# A nanobody against the Sulfurihydrogenibium bS18 acetyltransferase

The target is [ribosomal protein bS18]-alanine N-acetyltransferase from Sulfurihydrogenibium.

Target sequence: MTFRPLNPTEKEIVKSFLRDIFEKDFDDSFFSENNNPTVLEINGEIIGFLSYFYILDEAELFLIAVKKEFQGLGYGKILLEYLLNKLKENNVKVCYLEVSSKNSRVINLYKKFGFYEYGYREKYYSNSDDAILMKKEL

Starting nanobody, numbered sequentially along the chain: EVQLVESGGGLVQAGGSLRLSCVASGISFSRYFMAWYRQPPGNERDWVATIARSSSIYADSVKGRFTVSRDNAKNTLYLQMNSLEPEDTATYYCWDYKLGIWGQGTLVTVSS

A model of the two together, with the target as the first chain:
């Protein structure tokens, strides 16, 4: 089990499973170094993706995703643990995220890691898909 | 469909000032992590400045002359450019870290 930067030649692998999860296409610029594209690899297979950014003491989790066939096996927790440890190592004091109000499993996961709701955005993702804004002090 | 649209570019004399705007359209929400980049003629796109919720950082070449700011109520990112030099001539782009998208760019030409 290995966390590593996304190799530029692997963008299409990640785009493919993100499309399966989110039903949208991600532009190539989303995977630039500025977005810290990070993969979780198991037995030579990319099964998870993490994207985030920080400056000074602020961070945002842009995307956390596990391949559909590997969901429900605890890999989301492993990705989140990796992120929070990385942020603590870099003296980040607060991490922000947005999550679909419909995604109760992921919201509960975030709450278990000490994230709490601080806002709400109607129709953030689509006309019928609102966002819960969450943050965690580190 | 979310789009970023830059404006405010133009021709300005060395020593002058311009204020660039980047407006998000398609959905109405605050922008948290955004940046300005610029592409001088015939060159690569260079990082200029990044703004977070409460912090901003600048490339050394613009520090003290340029200021990034935003108006969350208007979904607008600004770049105030003072003491412009011919070397600042470029197409300026805004970048949204969360969406991973670029604007179309606005041309700034600084004449000596």
């Amino acid at each position: 089990m290995t966390f590593r930067p996304l190799n530029p030649t692997e963008k299409e692998i990640v785009k493919s499973f993100l499309r399966d999860i989110f039903e949208k296409d991600f532009d190539d610029s989303f995977f630039s170094e500025n977005n810290n594209p990070t993969v979780l690899e198991i037995n030579g297979e990319i099964i998870g993706f993490l994207s985030y950014f920080y400056i000074l003491d602020e961070a945002e989790l842009f995307l956390i995703a596990v391949k559909k066939e590997f969901q429900g096996l605890g890999y989301g927790k492993i990705l989140l643990e990796y992120l929070l440890n990385k942020l603590k190592e870099n003296n980040v004091k607060v991490c922000y995220l947005e999550v679909s109000s419909k995604n109760s499993r992921v919201i509960n996961l975030y709450k278990k890691f000490g994230f709490y709701e601080y806002g709400y955005r109607e129709k953030y993702y689509s006309n019928s898909d609102d966002a819960i804004l969450m943050k965690k002090e580190l | 469909e979310v789009q970023l649209v830059e404006s405010g570019g133009g021709l300005v004399q060395a020593g002058g000032s311009l204020r660039l705007s980047c407006v998000a359209s398609g959905i109405s929400f605050s922008r948290y992590f955004m940046a300005w980049y610029r592409q001088p003629p015939g060159n690569e796109r260079d990082w200029v400045a990044t703004i977070a919720r409460s912090s901003s950082i600048y490339a050394d070449s613009v520090k003290g002359r340029f200021t990034v700011s935003r108006d969350n109520a208007k979904n607008t990112l600004y770049l105030q450019m003072n003491s412009l030099e011919p070397e600042d001539t470029a197409t300026y782009y805004c970048w949204d870290y969360k969406l991973g998208i670029w604007g179309q760019g606005t041309l700034v030409t600084v004449s000596s």

All structures and effects on binding here are computed rather than measured, and they may be mistaken.

Round 1. Glutamine in place of Ile27, tyrosine in place of Ala52 and alanine in place of Trp95 together make a poorer predicted binder than the starting design, which remains the incumbent. In CDR2, Tyr52 lies against the target's Phe53 and the Glu58 to Glu60 strand, taking over that strand from the nanobody's Phe33. In CDR3, Ala95 gives up the tryptophan's packing on target Ser29, while Gln27 in CDR1 stays peripheral. This round alone cannot assign the blame.

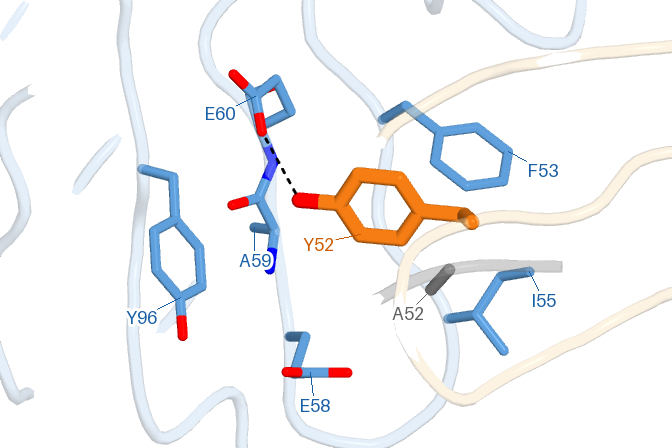
Tyrosine in place of Ala52 near target Phe53, Glu58, Ala59 and Glu60, with the old side chain gray, the new one orange and target residues blue. Here and below, any dashes link polar atoms that lie close in one sampled model; a bond that most other predictions lack is treated as absent in the text.

Round 2. Serine in place of Gly100 is predicted to be tolerated, and the incumbent stands. The CDR3 glycine makes a backbone hydrogen bond to Ser29, in a target helix. Serine hydrogen-bonds to Ser29, Ser32 and Asn35, but the nanobody's Tyr97 loses its packing on target Asn34. A small side chain appears to fit, though the extra polar contacts bring no net gain.

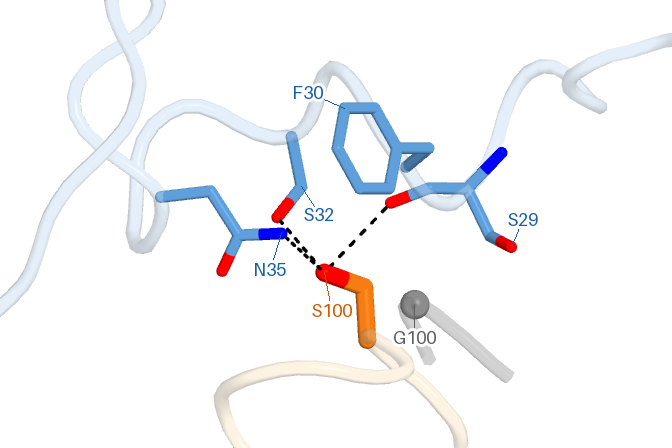
Serine in place of Gly100, with target Ser29, Phe30, Ser32 and Asn35.

Round 3. On its own, tyrosine in place of Ala52 leaves predicted binding about the same and is not kept. Where alanine only grazes the target, the ring packs broadly and hydrogen-bonds to Ala59 and Glu60. In exchange, the nanobody's Phe33 leaves target Glu58 and Ala59, and its Arg53 loses a backbone hydrogen bond to Glu58. The loss in round 1 therefore probably involves one or both of the other changes.

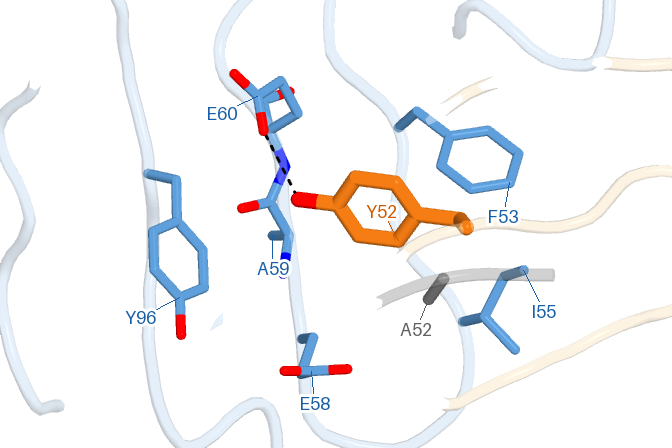
Tyrosine in place of Ala52, with target Phe53, Ile55 and Glu58 to Glu60.

Round 4. Tyrosine in place of Ile57 is predicted to diminish binding and is dropped. This CDR2 isoleucine rests on the target's Ile55, a natural pairing of aliphatic side chains. Tyrosine keeps that contact and reaches target Leu56 too, so the contacts do not explain the decline.

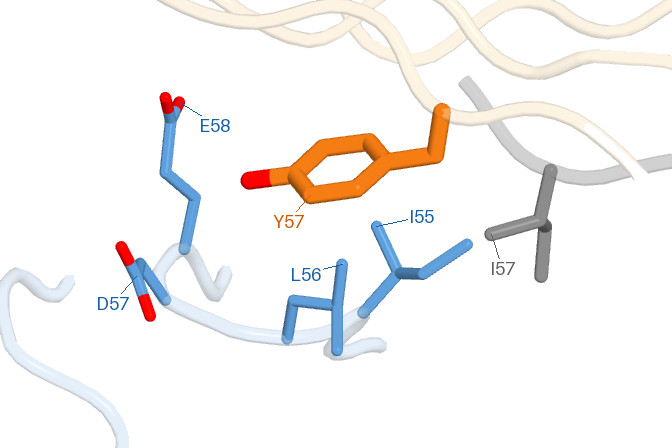
Tyrosine in place of Ile57, with target Ile55, Leu56, Asp57 and Glu58.

Round 5. Lysine in place of Tyr32, phenylalanine in place of Tyr97 and phenylalanine in place of Leu99 are predicted to be damaging as a set, so the incumbent holds. The variant has no reliable bound arrangement to inspect. In the incumbent, Tyr32 in CDR1 and Leu99 in CDR3 only brush the target, whereas Tyr97 packs against its Asn34, Phe53 and Phe62 and makes a backbone hydrogen bond to Asn35. That makes Tyr97 a suspect, but no more.

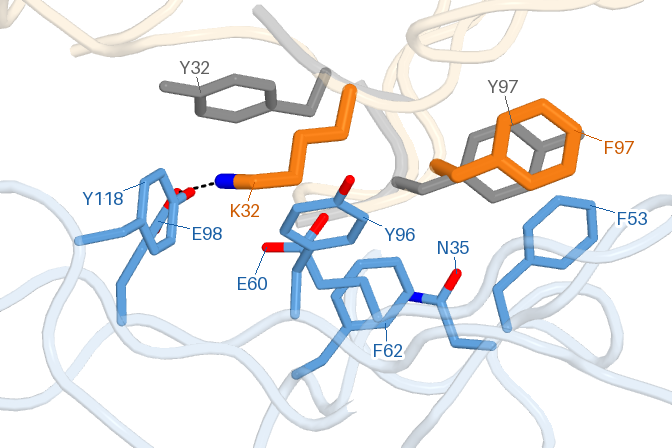
Phenylalanine in place of Tyr97 and lysine in place of Tyr32, with target Asn35, Phe53, Glu60, Phe62 and Tyr96.

Round 6. With phenylalanine in place of Trp95, predicted binding is essentially unchanged, and tryptophan stays. The smaller ring loses the packing on target Ser29 and only skims Ser32 and Asn34. That particular contact seems dispensable, at least while an aromatic ring remains.

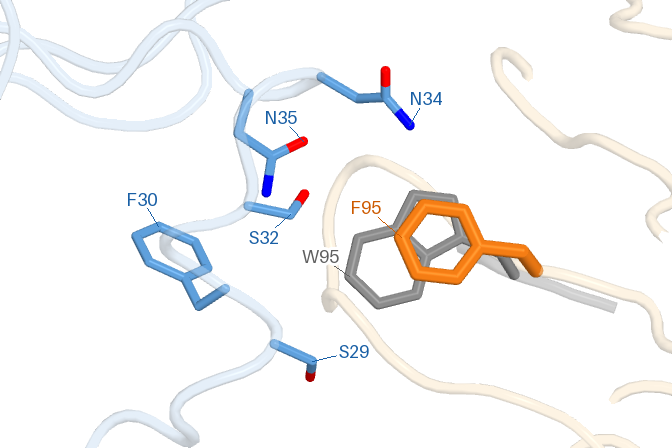
Phenylalanine in place of Trp95, with target Ser29, Ser32 and Asn34.

Round 7. Arginine in place of Ser30 is predicted to be tolerated, without displacing the incumbent. The CDR1 serine has no lasting contact, while arginine reaches the target's Tyr124 and forms a salt bridge with its Glu98. However, the nanobody's Lys98 loses its own bridge to that glutamate, and Tyr97 comes off target Asn34. The carboxylate seems simply to have swapped partners.

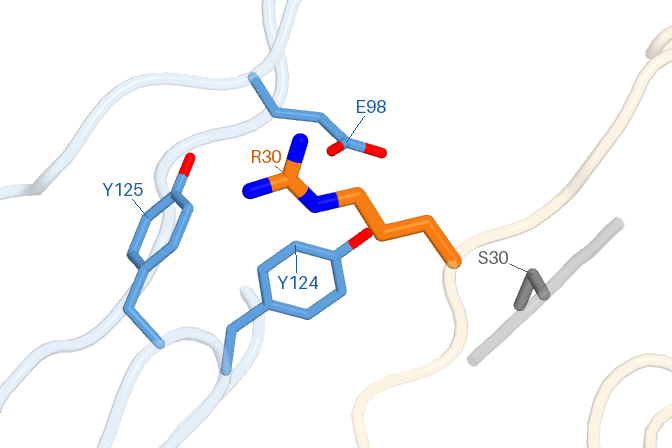
Arginine in place of Ser30, with the old binder laid onto the new pose beside target Glu98, Tyr124 and Tyr125.

Round 8. Proline in place of Ala52 gives a poorer predicted binder and is discarded. The complex can no longer be modelled with confidence. Alanine contributes little contact and tyrosine is accommodated here, so bulk is an unlikely cause. More plausibly, proline's constrained backbone and missing amide hydrogen disturb CDR2, where the next residues make backbone hydrogen bonds to target Glu58.

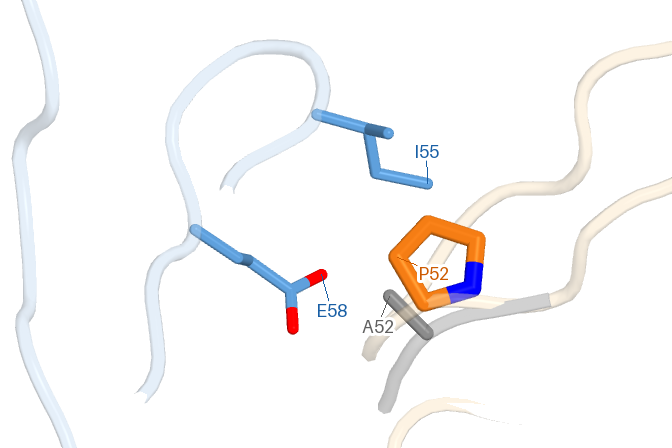
Proline in place of Ala52, laid onto the earlier design's pose beside target Ile55 and Glu58.

Round 9. Arginine in place of Ser55 is predicted to be neutral and is not carried forward. This CDR2 position trades a hydrogen bond to target Glu58 for packing on Leu56 and a salt bridge with Asp57. A positive charge suits this acidic turn, but the exchange looks even.

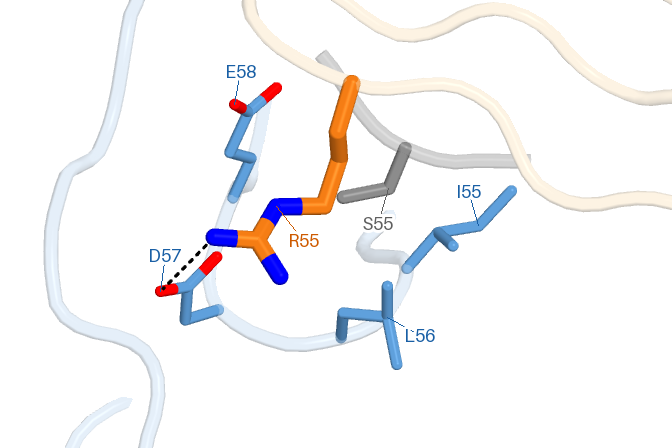
Arginine in place of Ser55, with target Leu56, Asp57 and Glu58.

Round 10. Lysine in place of Gly100 is predicted to be damaging, and glycine stays. No dependable docking emerges. Since glycine sits close enough to target Ser29 for a backbone hydrogen bond, and serine fits, the likely difficulty is finding room for a long, charged side chain.

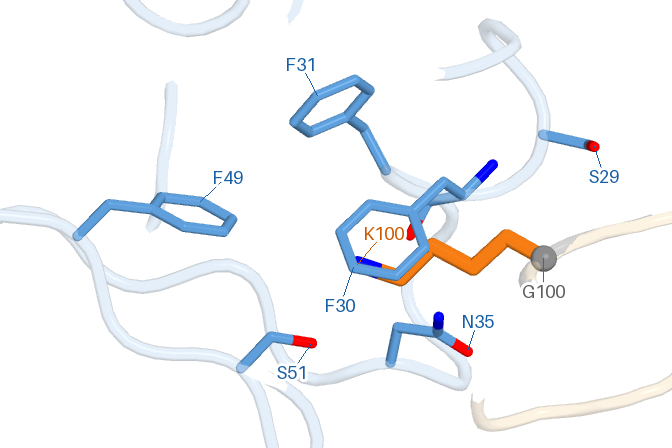
Lysine in place of Gly100, laid onto the earlier design's pose beside target Ser29, Phe30, Phe31 and Asn35.

Round 11. Combining tyrosine in place of Ile27, histidine in place of Tyr32 and phenylalanine in place of Tyr97 is predicted to diminish binding, so none is kept. The bound position is again uncertain. As in round 5, the variant loses the hydroxyl of Tyr97, whose ring lies on target Phe53 and Phe62. Both variants also put a polar residue at nanobody position 32, so the causes cannot be separated.

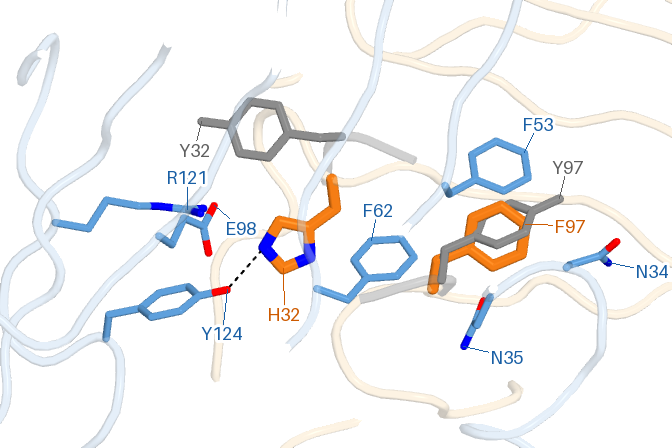
Phenylalanine in place of Tyr97 and histidine in place of Tyr32, with target Asn34, Phe53, Phe62, Glu98 and Arg121.

Round 12. Threonine in place of Ser54, glutamate in place of Ile57 and lysine in place of Gly100 yield a poorer predicted binder, leaving the incumbent as it is. No trustworthy complex results, and the lysine alone could account for that, given round 10. In the incumbent, Ser54 hydrogen-bonds to target Glu58 and Ile57 covers target Ile55. A glutamate near that acidic turn looks unpromising, but is not tested separately.

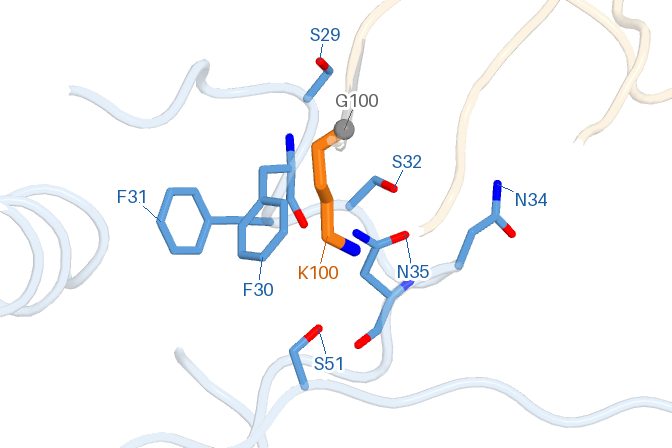
Lysine in place of Gly100, laid onto the earlier design's pose beside target Ser29, Phe30, Asn34 and Asn35.

Round 13. Isoleucine in place of Tyr32 is predicted to boost binding greatly, and this design becomes the incumbent. The tyrosine hovers near the target's Glu60, Glu98, Tyr118, Arg121 and Leu133 without settling on any. Isoleucine packs properly against Glu60 and Tyr96. Elsewhere in CDR1, Ile27 now rests on target Lys123 and Tyr124, and Arg31 on target Arg121. A compact, branched hydrophobe probably lets the whole loop seat more closely.

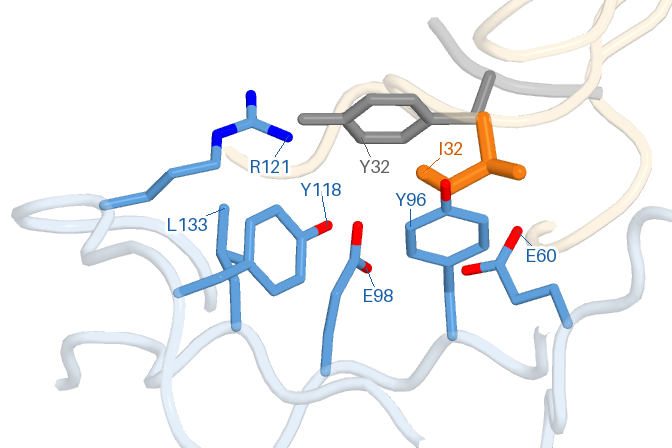
Isoleucine in place of Tyr32, with target Glu60, Tyr96, Glu98, Tyr118 and Arg121.

Round 14. Tryptophan in place of Ser28 is predicted to be tolerated, and the Ile32 incumbent stands. Either side chain at this CDR1 position packs on target Tyr124, so the large ring finds no new partner. The nanobody's Ala52 gains packing on target Glu58, but Ile27 leaves target Lys123, and framework Tyr37 loses its hydrogen bond to target Asn34.

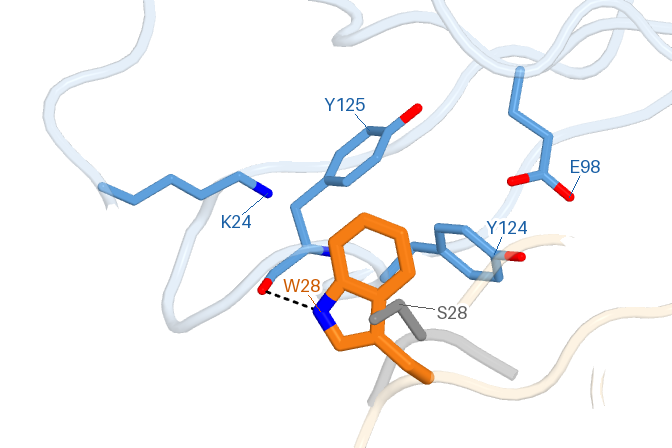
Tryptophan in place of Ser28, with target Lys24, Glu98, Tyr124 and Tyr125.

Round 15. Glycine in place of Ala52, arginine in place of Ser54 and arginine in place of Lys98 are together predicted to be advantageous, and all enter the incumbent. In CDR2, Arg54 keeps the backbone hydrogen bond to target Glu58 and adds a salt bridge with Asp57, while Gly52 eases off Ile55. In CDR3, Arg98 retains lysine's salt bridge with target Glu98 and packing on Phe62, and its broader guanidinium also reaches Glu60 and hydrogen-bonds to Tyr124. Both arginines suit this acidic surface, though no single change can be credited.

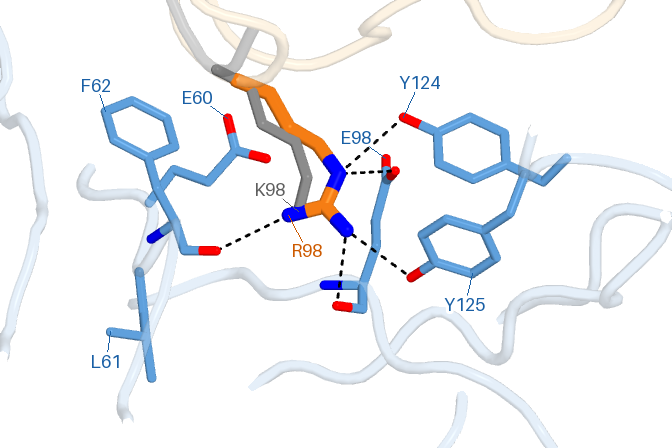
Arginine in place of Lys98, with target Glu60, Phe62, Glu98 and Tyr124.

Round 16. Valine in place of Phe29, histidine in place of Phe33 and tyrosine in place of Arg54 make a far poorer predicted binder, and the incumbent is retained. In CDR1, Val29 touches target Tyr124 but lacks the backbone hydrogen bond to Arg121. His33 holds only Phe53 and Glu60 of the target patch that phenylalanine covers, losing Ile55, Glu58 and Ala59. Tyr54 cannot form the salt bridge with target Asp57, and the nanobody's Ile27 and Arg98 both let go of Tyr124. Any of these losses could contribute.

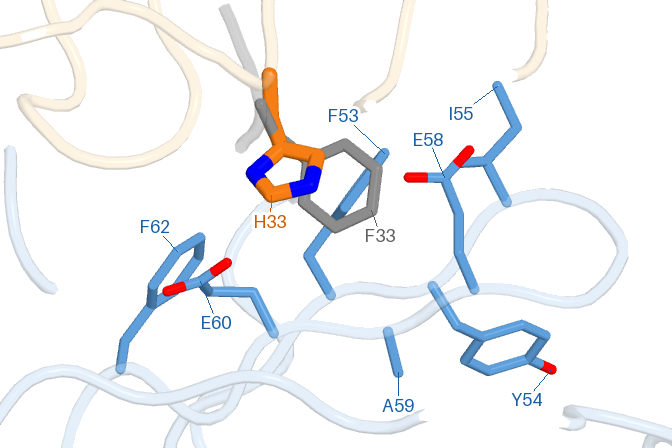
Histidine in place of Phe33, with target Phe53, Ile55 and Glu58 to Glu60.

Round 17. Alanine in place of Gly100 is predicted to boost binding and is adopted. The backbone hydrogen bond to target Ser29 survives, and the added methyl packs on target Phe30. Taken with serine and lysine, both tried on the starting design, this suggests a tight space best filled by something small and nonpolar.

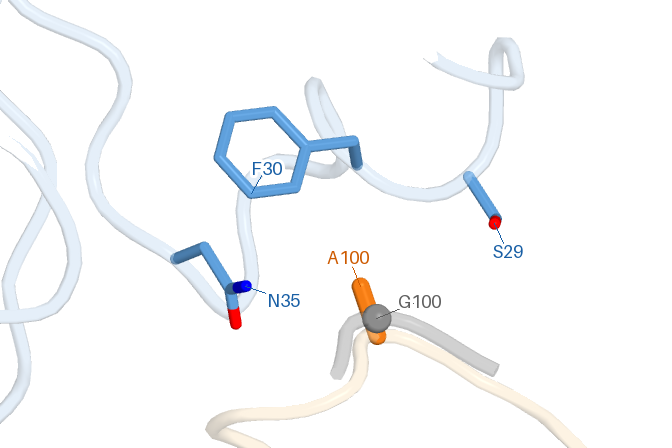
Alanine in place of Gly100, with target Ser29, Phe30 and Asn35.

The best design overall carries Ile32, Gly52, Arg54, Arg98 and Ala100. It is a far better predicted binder than the starting nanobody, and its interface is modelled with confidence.

Final sequence: EVQLVESGGGLVQAGGSLRLSCVASGISFSRIFMAWYRQPPGNERDWVATIGRRSSIYADSVKGRFTVSRDNAKNTLYLQMNSLEPEDTATYYCWDYRLAIWGQGTLVTVSS

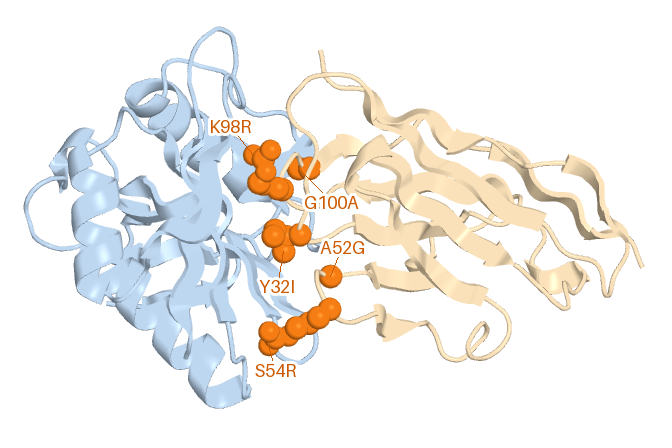
The whole final complex, with the target pale blue, the nanobody pale orange and the side chains that differ from the start as orange spheres.

Against this target, the predictions favor hydrophobic cover for the strand surface around Phe53, Ile55, Phe62 and Tyr96. The nanobody supplies it with Phe33, Ile57 and Tyr97, supported by Thr50, and with a compact aliphatic residue at position 32, the source of the largest predicted gain. Next to the target's Ser29 and Phe30, position 100 does best as alanine.

Around that core, the favored design sets arginines at nanobody positions 54 and 98 against target Asp57 and Glu98, although their benefit is seen only jointly with Gly52. It also keeps the backbone hydrogen bonds from CDR2 to Glu58, from CDR1 to Arg121, and from CDR3 to Ser29 and Asn35.

The predictions argue against proline at nanobody position 52, tyrosine at 57 and lysine at 100. Replacing Phe33 or Tyr97 calls for caution, though the evidence comes only from combined changes. New contacts that merely displace existing ones, as with Arg30 or Tyr52, bring no predicted gain.